The site on this KTSC domain-containing protein mixes aromatic rings with charged and polar side chains. A binder must cover the rings with nonpolar surface while leaving the neighboring charges paired or in water. All structures and outcomes described here are computed, and none has been tested at the bench.

Target sequence: MNRQTVNSSNIVSIGYNPINRILEIEFKNGVYQYNGISSEIYEKLMNSPSKGKFFYSFIRDKYITKKIV

Starting binder, a 93-residue minibinder: MELTPKEKEVLKFLLFIYENGLPFPFKLTPEEREIILAALFLFKNGEYSGEDRLYYIKRALEIFEKKEKEMDKEMEKYLKELEKKEKKEKGKQ

Structure prediction before any mutation:
């Protein structure tokens, strides 16, 4: 999955696959996949002025999460 | 008196949430919500050059600052729990 680097204190890069609805987030300590993320949520995340606050508020603990690195 | 860069960043995030129809990510009393929404209106329109209006925006920022500190702590906790779970699962290393 291709990820783009973002400007955030906690998040290094973000990628999304709309076919299987998997959001992939690189933190400083590893890469995690979040299952079932709508493209609408992804678009709002990417447009947020604070991707860290958006992630904490609307994504954390709300989707099945798997570490891949 | 002016808004600091950090205060502007907070207001921009709250305005983004409101304009996108998302709920504020913390509980607010009806009075707190009104204070925050009025401050966002003043900030969006640049109508905070008077001392009374700036004071009002500063009130809204005080409400959010407490919530923001809680959010930052929870984010750090979440990231630490991810690392802790990872170490348990690998077992070797």
């Amino acid at each position: 999955m291709n990820r783009q680097t973002v400007n955030s204190s906690n998040i290094v890069s973000i990628g999304y696959n709309p076919i299987n609805r998997i959001l992939e987030i690189e933190f400083k300590n590893g890469v995690y996949q979040y299952n079932g993320i709508s493209s609408e949520i992804y678009e709002k995340l990417m447009n947020s002025p604070s991707k860290g606050k958006f992630f904490y508020s609307f994504i954390r603990d709300k989707y099945i999460t798997k570490k891949i690195v | 008196m002016e808004l600091t860069p950090k205060e502007k960043e907070v207001l921009k995030f709250l305005l983004f949430i409101y304009e996108n129809g998302l709920p504020f990510p913390f509980k607010l009393t009806p009075e707190e919500r009104e204070i925050i929404l009025a401050a966002l209106f003043l900030f969006k329109n640049g109508e905070y050059s008077g001392e009374d209006r700036l004071y009002y925006i500063k009130r809204a920022l005080e409400i959010f600052e407490k919530k923001e500190k809680e959010m930052d702590k929870e984010m750090e906790k979440y990231l630490k729990e991810l690392e802790k779970k990872e170490k348990k699962e690998k077992g070797k290393q």

The binder meets the target mainly through helix 1, the following loop and helix 3. All mutations are in the binder, and its partners are marked as target residues. Each mutant is built on and compared with the baseline, the best design so far.

M71W enlarges a helix 3 methionine that rests against target K53 and Y56. Predicted affinity turns out essentially unchanged, and the baseline stands. The tryptophan keeps both partners, while small contacts form on helix 1 and binder E86 loses its salt bridge to target K67. The position appears to tolerate extra bulk without rewarding it.

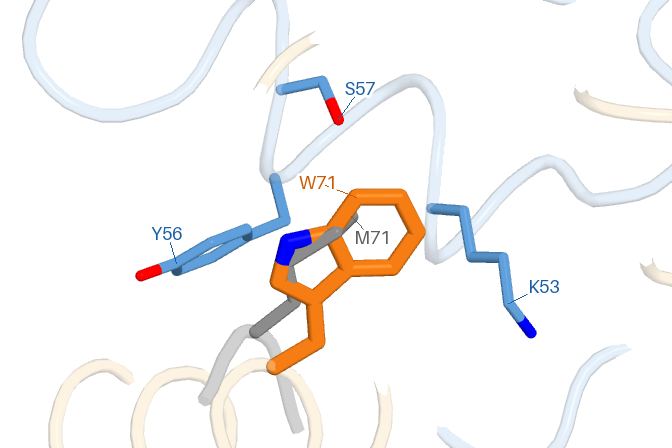
M71W is shown with target K53, Y56 and S57, with the old side chain gray, the new one orange and target residues blue. In every panel, a dashed line is a polar contact in that particular model; a bond that most other predictions lack is treated as absent in the text.

F13W replaces a helix 1 phenylalanine lying against target K53. If it is applied, modelled binding stays flat, so F13 remains. The larger ring also reaches target S50, but phenylalanine may already cover the useful surface.

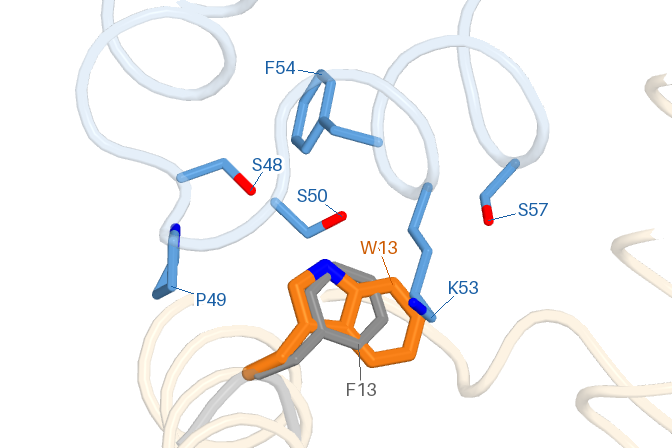
F13W is shown with target P49, S50, K53 and F54.

K12T shortens a helix 1 lysine that only grazes target P49. The swap leaves an equally good predicted binder and is not kept. Threonine sits more firmly on the proline and binder N20 settles against target K44, but binder E83 loses its hydrogen bond to target N29.

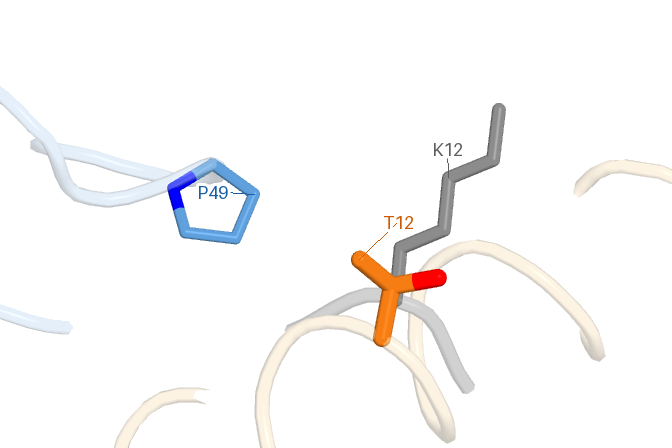
K12T is shown with target P49.

E81R in helix 3 and K87G in the terminal loop alter residues with no steady target contact. This mutant shows improved computed binding and becomes the baseline. R81 forms a salt bridge with target D61, G87 has no steady partner, and binder K12 now rests on target P49. The new charge pair is a plausible cause, although the mutations are not tested separately.

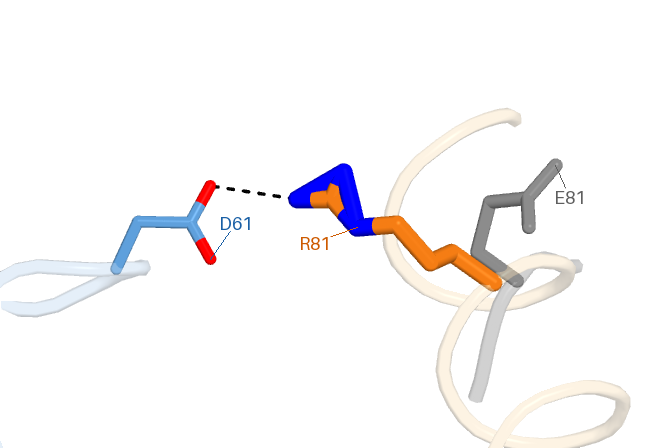
E81R is shown with target D61.

K12A trims the lysine now resting on target P49. With it applied, predicted binding is enhanced, and A12 is carried forward. Alanine keeps the proline contact. It may succeed where threonine made no difference because it is both compact and favorable in a helix, whereas threonine's branching suits helices less well.

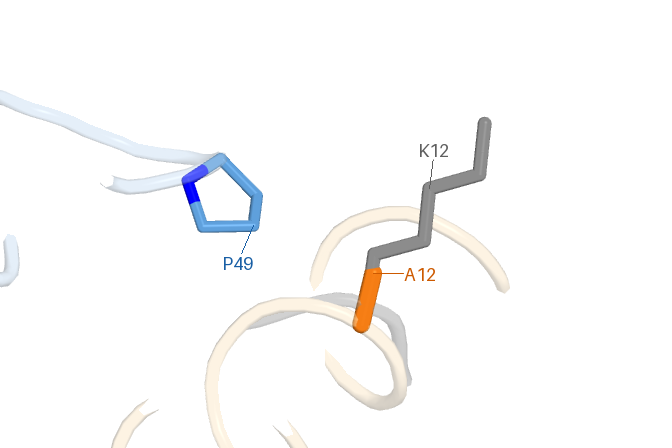
K12A is shown with target P49.

P23M replaces a loop proline lying on target F58, and M71I replaces the methionine against target K53 and Y56. Predicted affinity turns out far lower, and both are discarded. The mutant has no reliable bound position, so its contacts cannot be read. Lost loop rigidity or a poorly fitting branched side chain could be responsible.

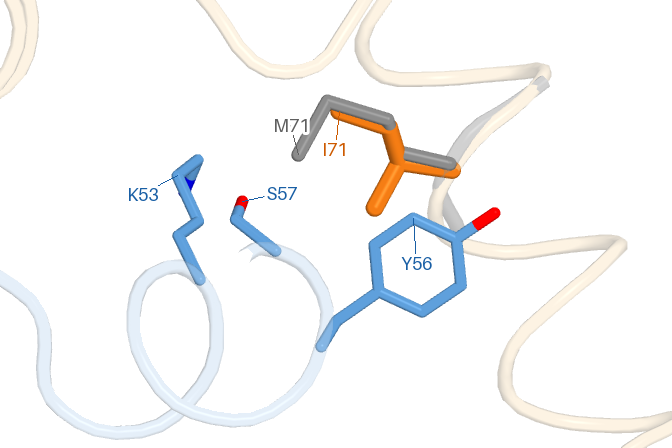
M71I is shown with target K53, Y56 and S57.

E68D shortens a helix 3 glutamate that both lies along and pairs with target K53. It comes with M71V, beside target K53 and Y56, and G87E, at a glycine with no steady partner. If these are applied, modelled binding goes down, so the baseline holds. D68 keeps the salt bridge but loses the packing, V71 keeps both partners, and E87 finds none. Binder M75 and L79 lose contact with target Y56 and N10, respectively, suggesting that the shorter side chains seat helix 3 less well.

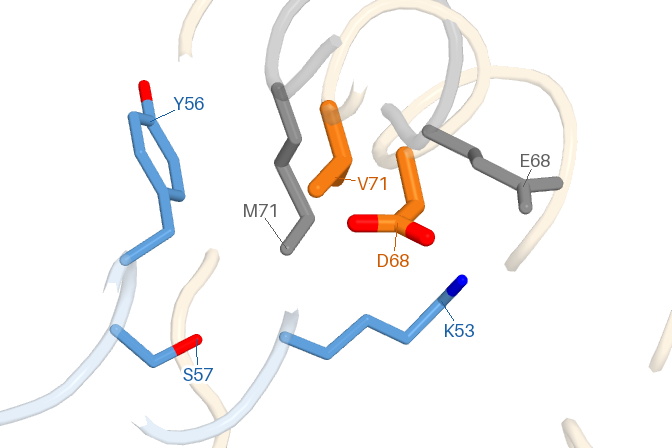
M71V and E68D are shown with target K53, Y56 and S57.

V10A trims a helix 1 valine that brushes target K53, while E83D shortens a helix 3 glutamate hydrogen-bonded to target N29. The swaps leave predicted binding about equal and are not adopted. A10 has no steady contact and D83 keeps the bond, so the extra length seems dispensable at both positions.

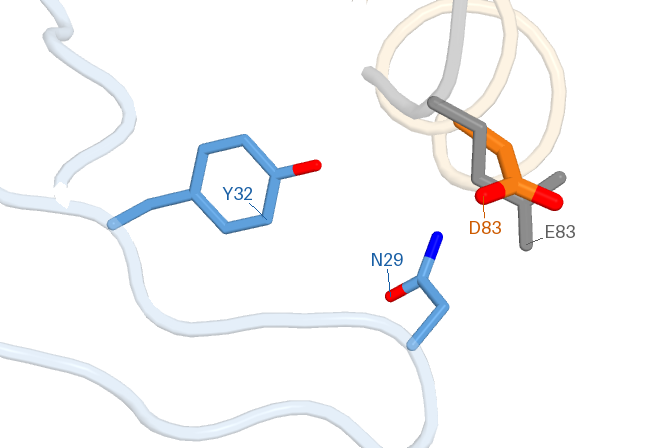
E83D is shown with target N29 and Y32.

K6H in helix 1 and E65S in helix 3 replace residues without steady target partners. The mutant shows improved computed binding, and both mutations enter the baseline. H6 only skims target K53, and S65 stays off the interface. These contacts do not explain the gain.

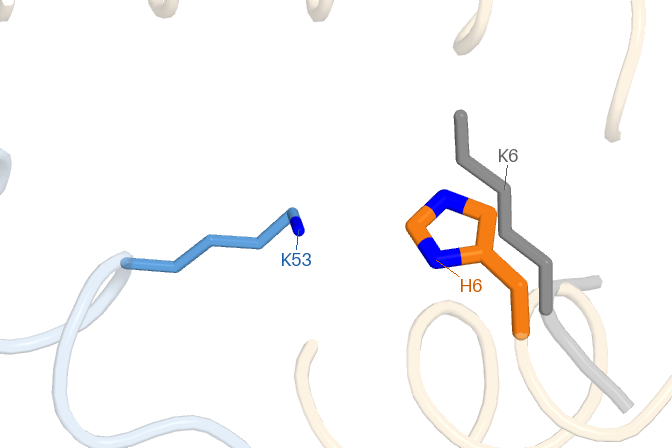
K6H is shown with target K53.

E70K reverses a helix 3 charge with no steady partner, and E83D again shortens the glutamate bonded to target N29. With both applied, predicted binding is maintained, and the baseline is unchanged. K70 finds no partner, while D83 now only brushes target N29, Y32 and K67. The hydrogen bond therefore seems to contribute little.

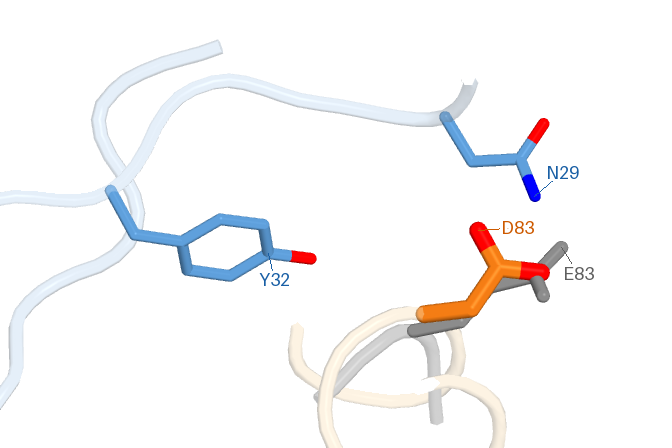
E83D is shown with target N29 and Y32.

R81E reverts the arginine that pairs with target D61 and lies near target R60, while G87M replaces a glycine grazing target K66 and K67. Predicted affinity turns out lower, so R81 and G87 stay. E81 puts a negative charge near target D61, and M87 makes no steady contact. This supports a role for the salt bridge, but the glycine has again changed along with it.

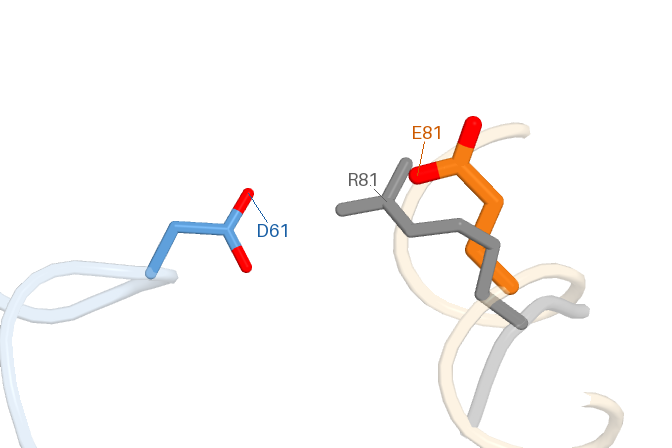
R81E is shown with target D61.

Y78D replaces a helix 3 tyrosine that hydrogen-bonds to target Y34 and lies against target F55, R60 and D61. K88W accompanies it, at a loop lysine skimming target T65 and K66. If they are applied, modelled binding falls steeply, and neither is kept. D78 pairs with target R60 but sits close to the like charge of D61, and W88 has no steady partner. Binder E74, M75 and L79 each lose an aromatic contact, suggesting that a salt bridge cannot replace the ring as a support for helix 3.

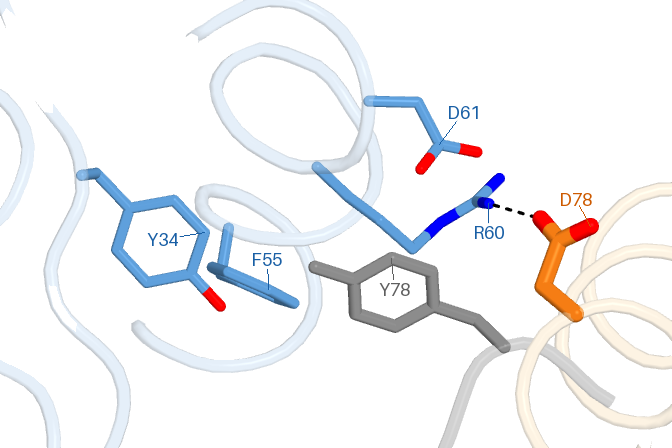
Y78D is shown with target Y34, F55, R60 and D61.

Y78I makes the same tyrosine aliphatic, and E89H replaces a loop glutamate that brushes target I64 and T65. The swaps leave a much weaker predicted binder and are dropped. I78 still touches target R60 and D61 but loses F55 and the bond to Y34, while H89 has no steady contact. Despite their accompanying mutations, the two position 78 mutants together suggest a need for tyrosine's ring, its hydroxyl or both.

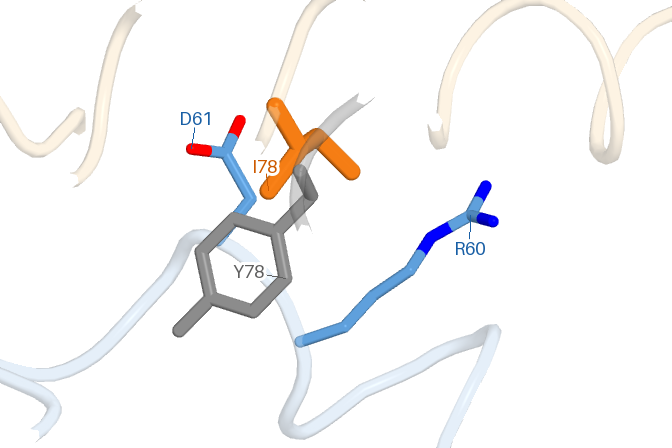
Y78I is shown with target R60 and D61, with the old binder laid onto the new pose.

E9A trims a helix 1 glutamate against target S50, while M71N and E74K replace two residues resting on target Y56. This mutant shows sharply reduced computed binding, and the baseline stands. No dependable pose emerges. A short polar residue at 71 may cover target Y56 poorly, and a lysine at 74 may be repelled by target R60, but the causes cannot be separated.

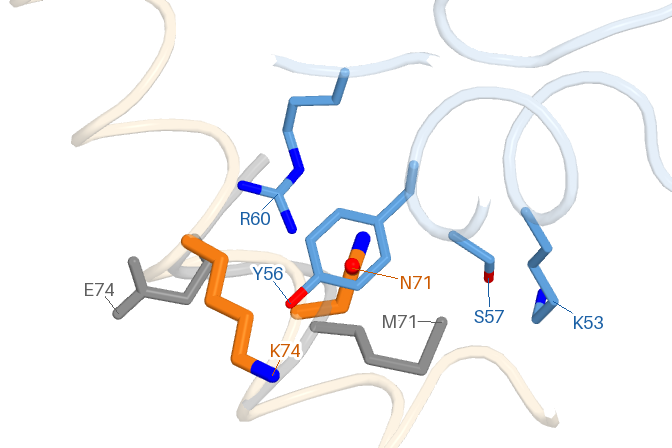
M71N and E74K are shown with target K53, Y56, S57 and R60, with the mutant laid onto the earlier design's pose.

K58E and K77E in helix 3 and K92N in the terminal loop replace lysines with no steady target contact. With them applied, predicted binding is enhanced, and all three join the baseline. The glutamates stay off the interface, N92 grazes target D61 and K62, and binder E74 gains a hydrogen bond to target Y56. A more negative binder may better suit this lysine-rich target, although no single mutation can be credited.

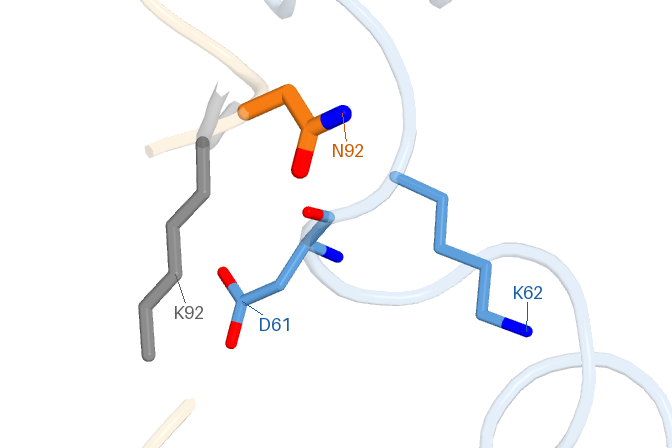
K92N is shown with target D61 and K62.

K27E reverses a loop charge with no steady partner, and E83D shortens the glutamate bonded to target N29. Predicted affinity turns out about the same, so neither is retained. E27 stays unpaired, D83 keeps the bond, and binder M71 regains contact with target K53. Added negative charge is apparently not enough in itself.

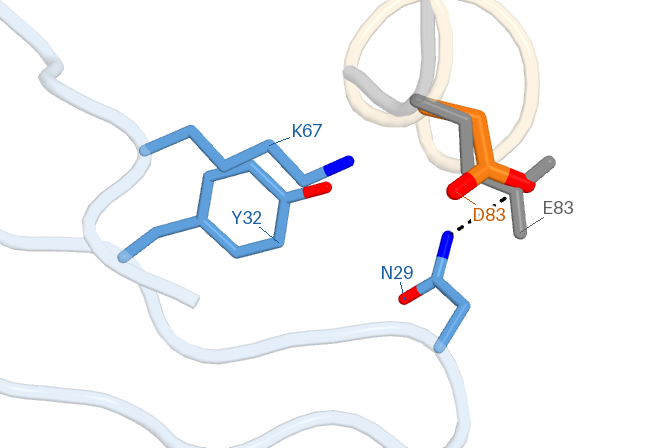
E83D is shown with target N29, Y32 and K67.

P23Q replaces the proline on target F58, and L82A trims a helix 3 leucine lying against target F27 and Y32. If both are applied, modelled binding drops sharply, and the baseline holds. Q23 scarcely reaches target F58, while A82 keeps its packing and backbone hydrogen bond with target Y32 but loses F27. Binder M75 also leaves target Y56. Gains elsewhere, including a salt bridge from binder E74 to target R60, apparently cannot offset the reduced cover of these rings.

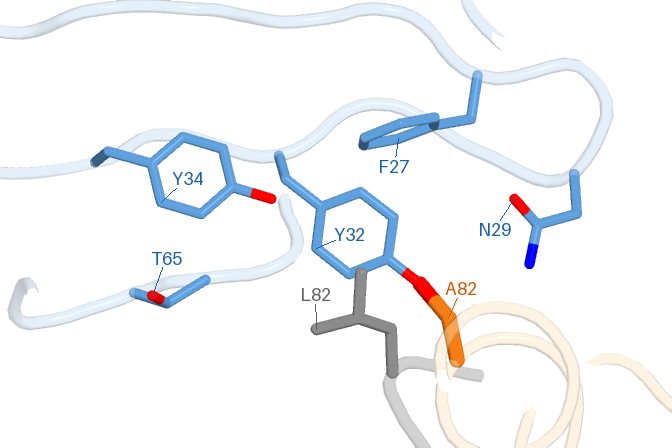
L82A is shown with target F27, N29, Y32, Y34 and T65.

The best design carries K6H, K12A, K58E, E65S, K77E, E81R, K87G and K92N. It is predicted to bind far better than the starting binder, with a confidently modelled interface.

Final sequence: MELTPHEKEVLAFLLFIYENGLPFPFKLTPEEREIILAALFLFKNGEYSGEDRLYYIERALEIFSKKEKEMDKEMEEYLKRLEKKEGKEKGNQ

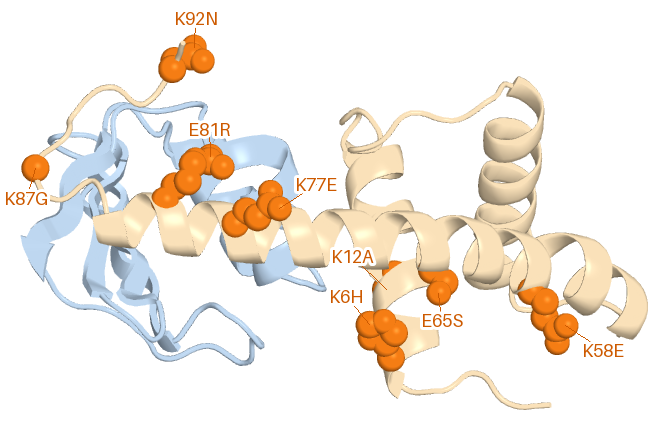
The final complex is shown with the target pale blue, the binder pale orange and the side chains that differ from the start as orange spheres.

The predictions favor a binder that covers the target's aromatic rings with well-fitted nonpolar side chains. In helix 1 and its loop, binder F13, F16, I17, L22 and P23 together cover target F54 and F58, and alanine at 12 suits target P49. In helix 3, binder M71, M75, L79 and L82 cover target Y56, F55, F27 and Y32, while Y78 combines packing on target F55 with a hydrogen bond to target Y34. Of these, F16, I17, L22, M75 and L79 are supported by their contacts alone. Around this core, the predictions favor long side chains pairing with opposite charges: binder E68 with target K53, and binder R81 with target D61.

Tryptophan at 13 or 71 brings no predicted benefit, and position 83 accepts either acid. The changes to avoid are loss of P23, Y78 or L82, branched or short polar residues at 71, and negative charge beside target D61, with the caution that each was tested only alongside other mutations.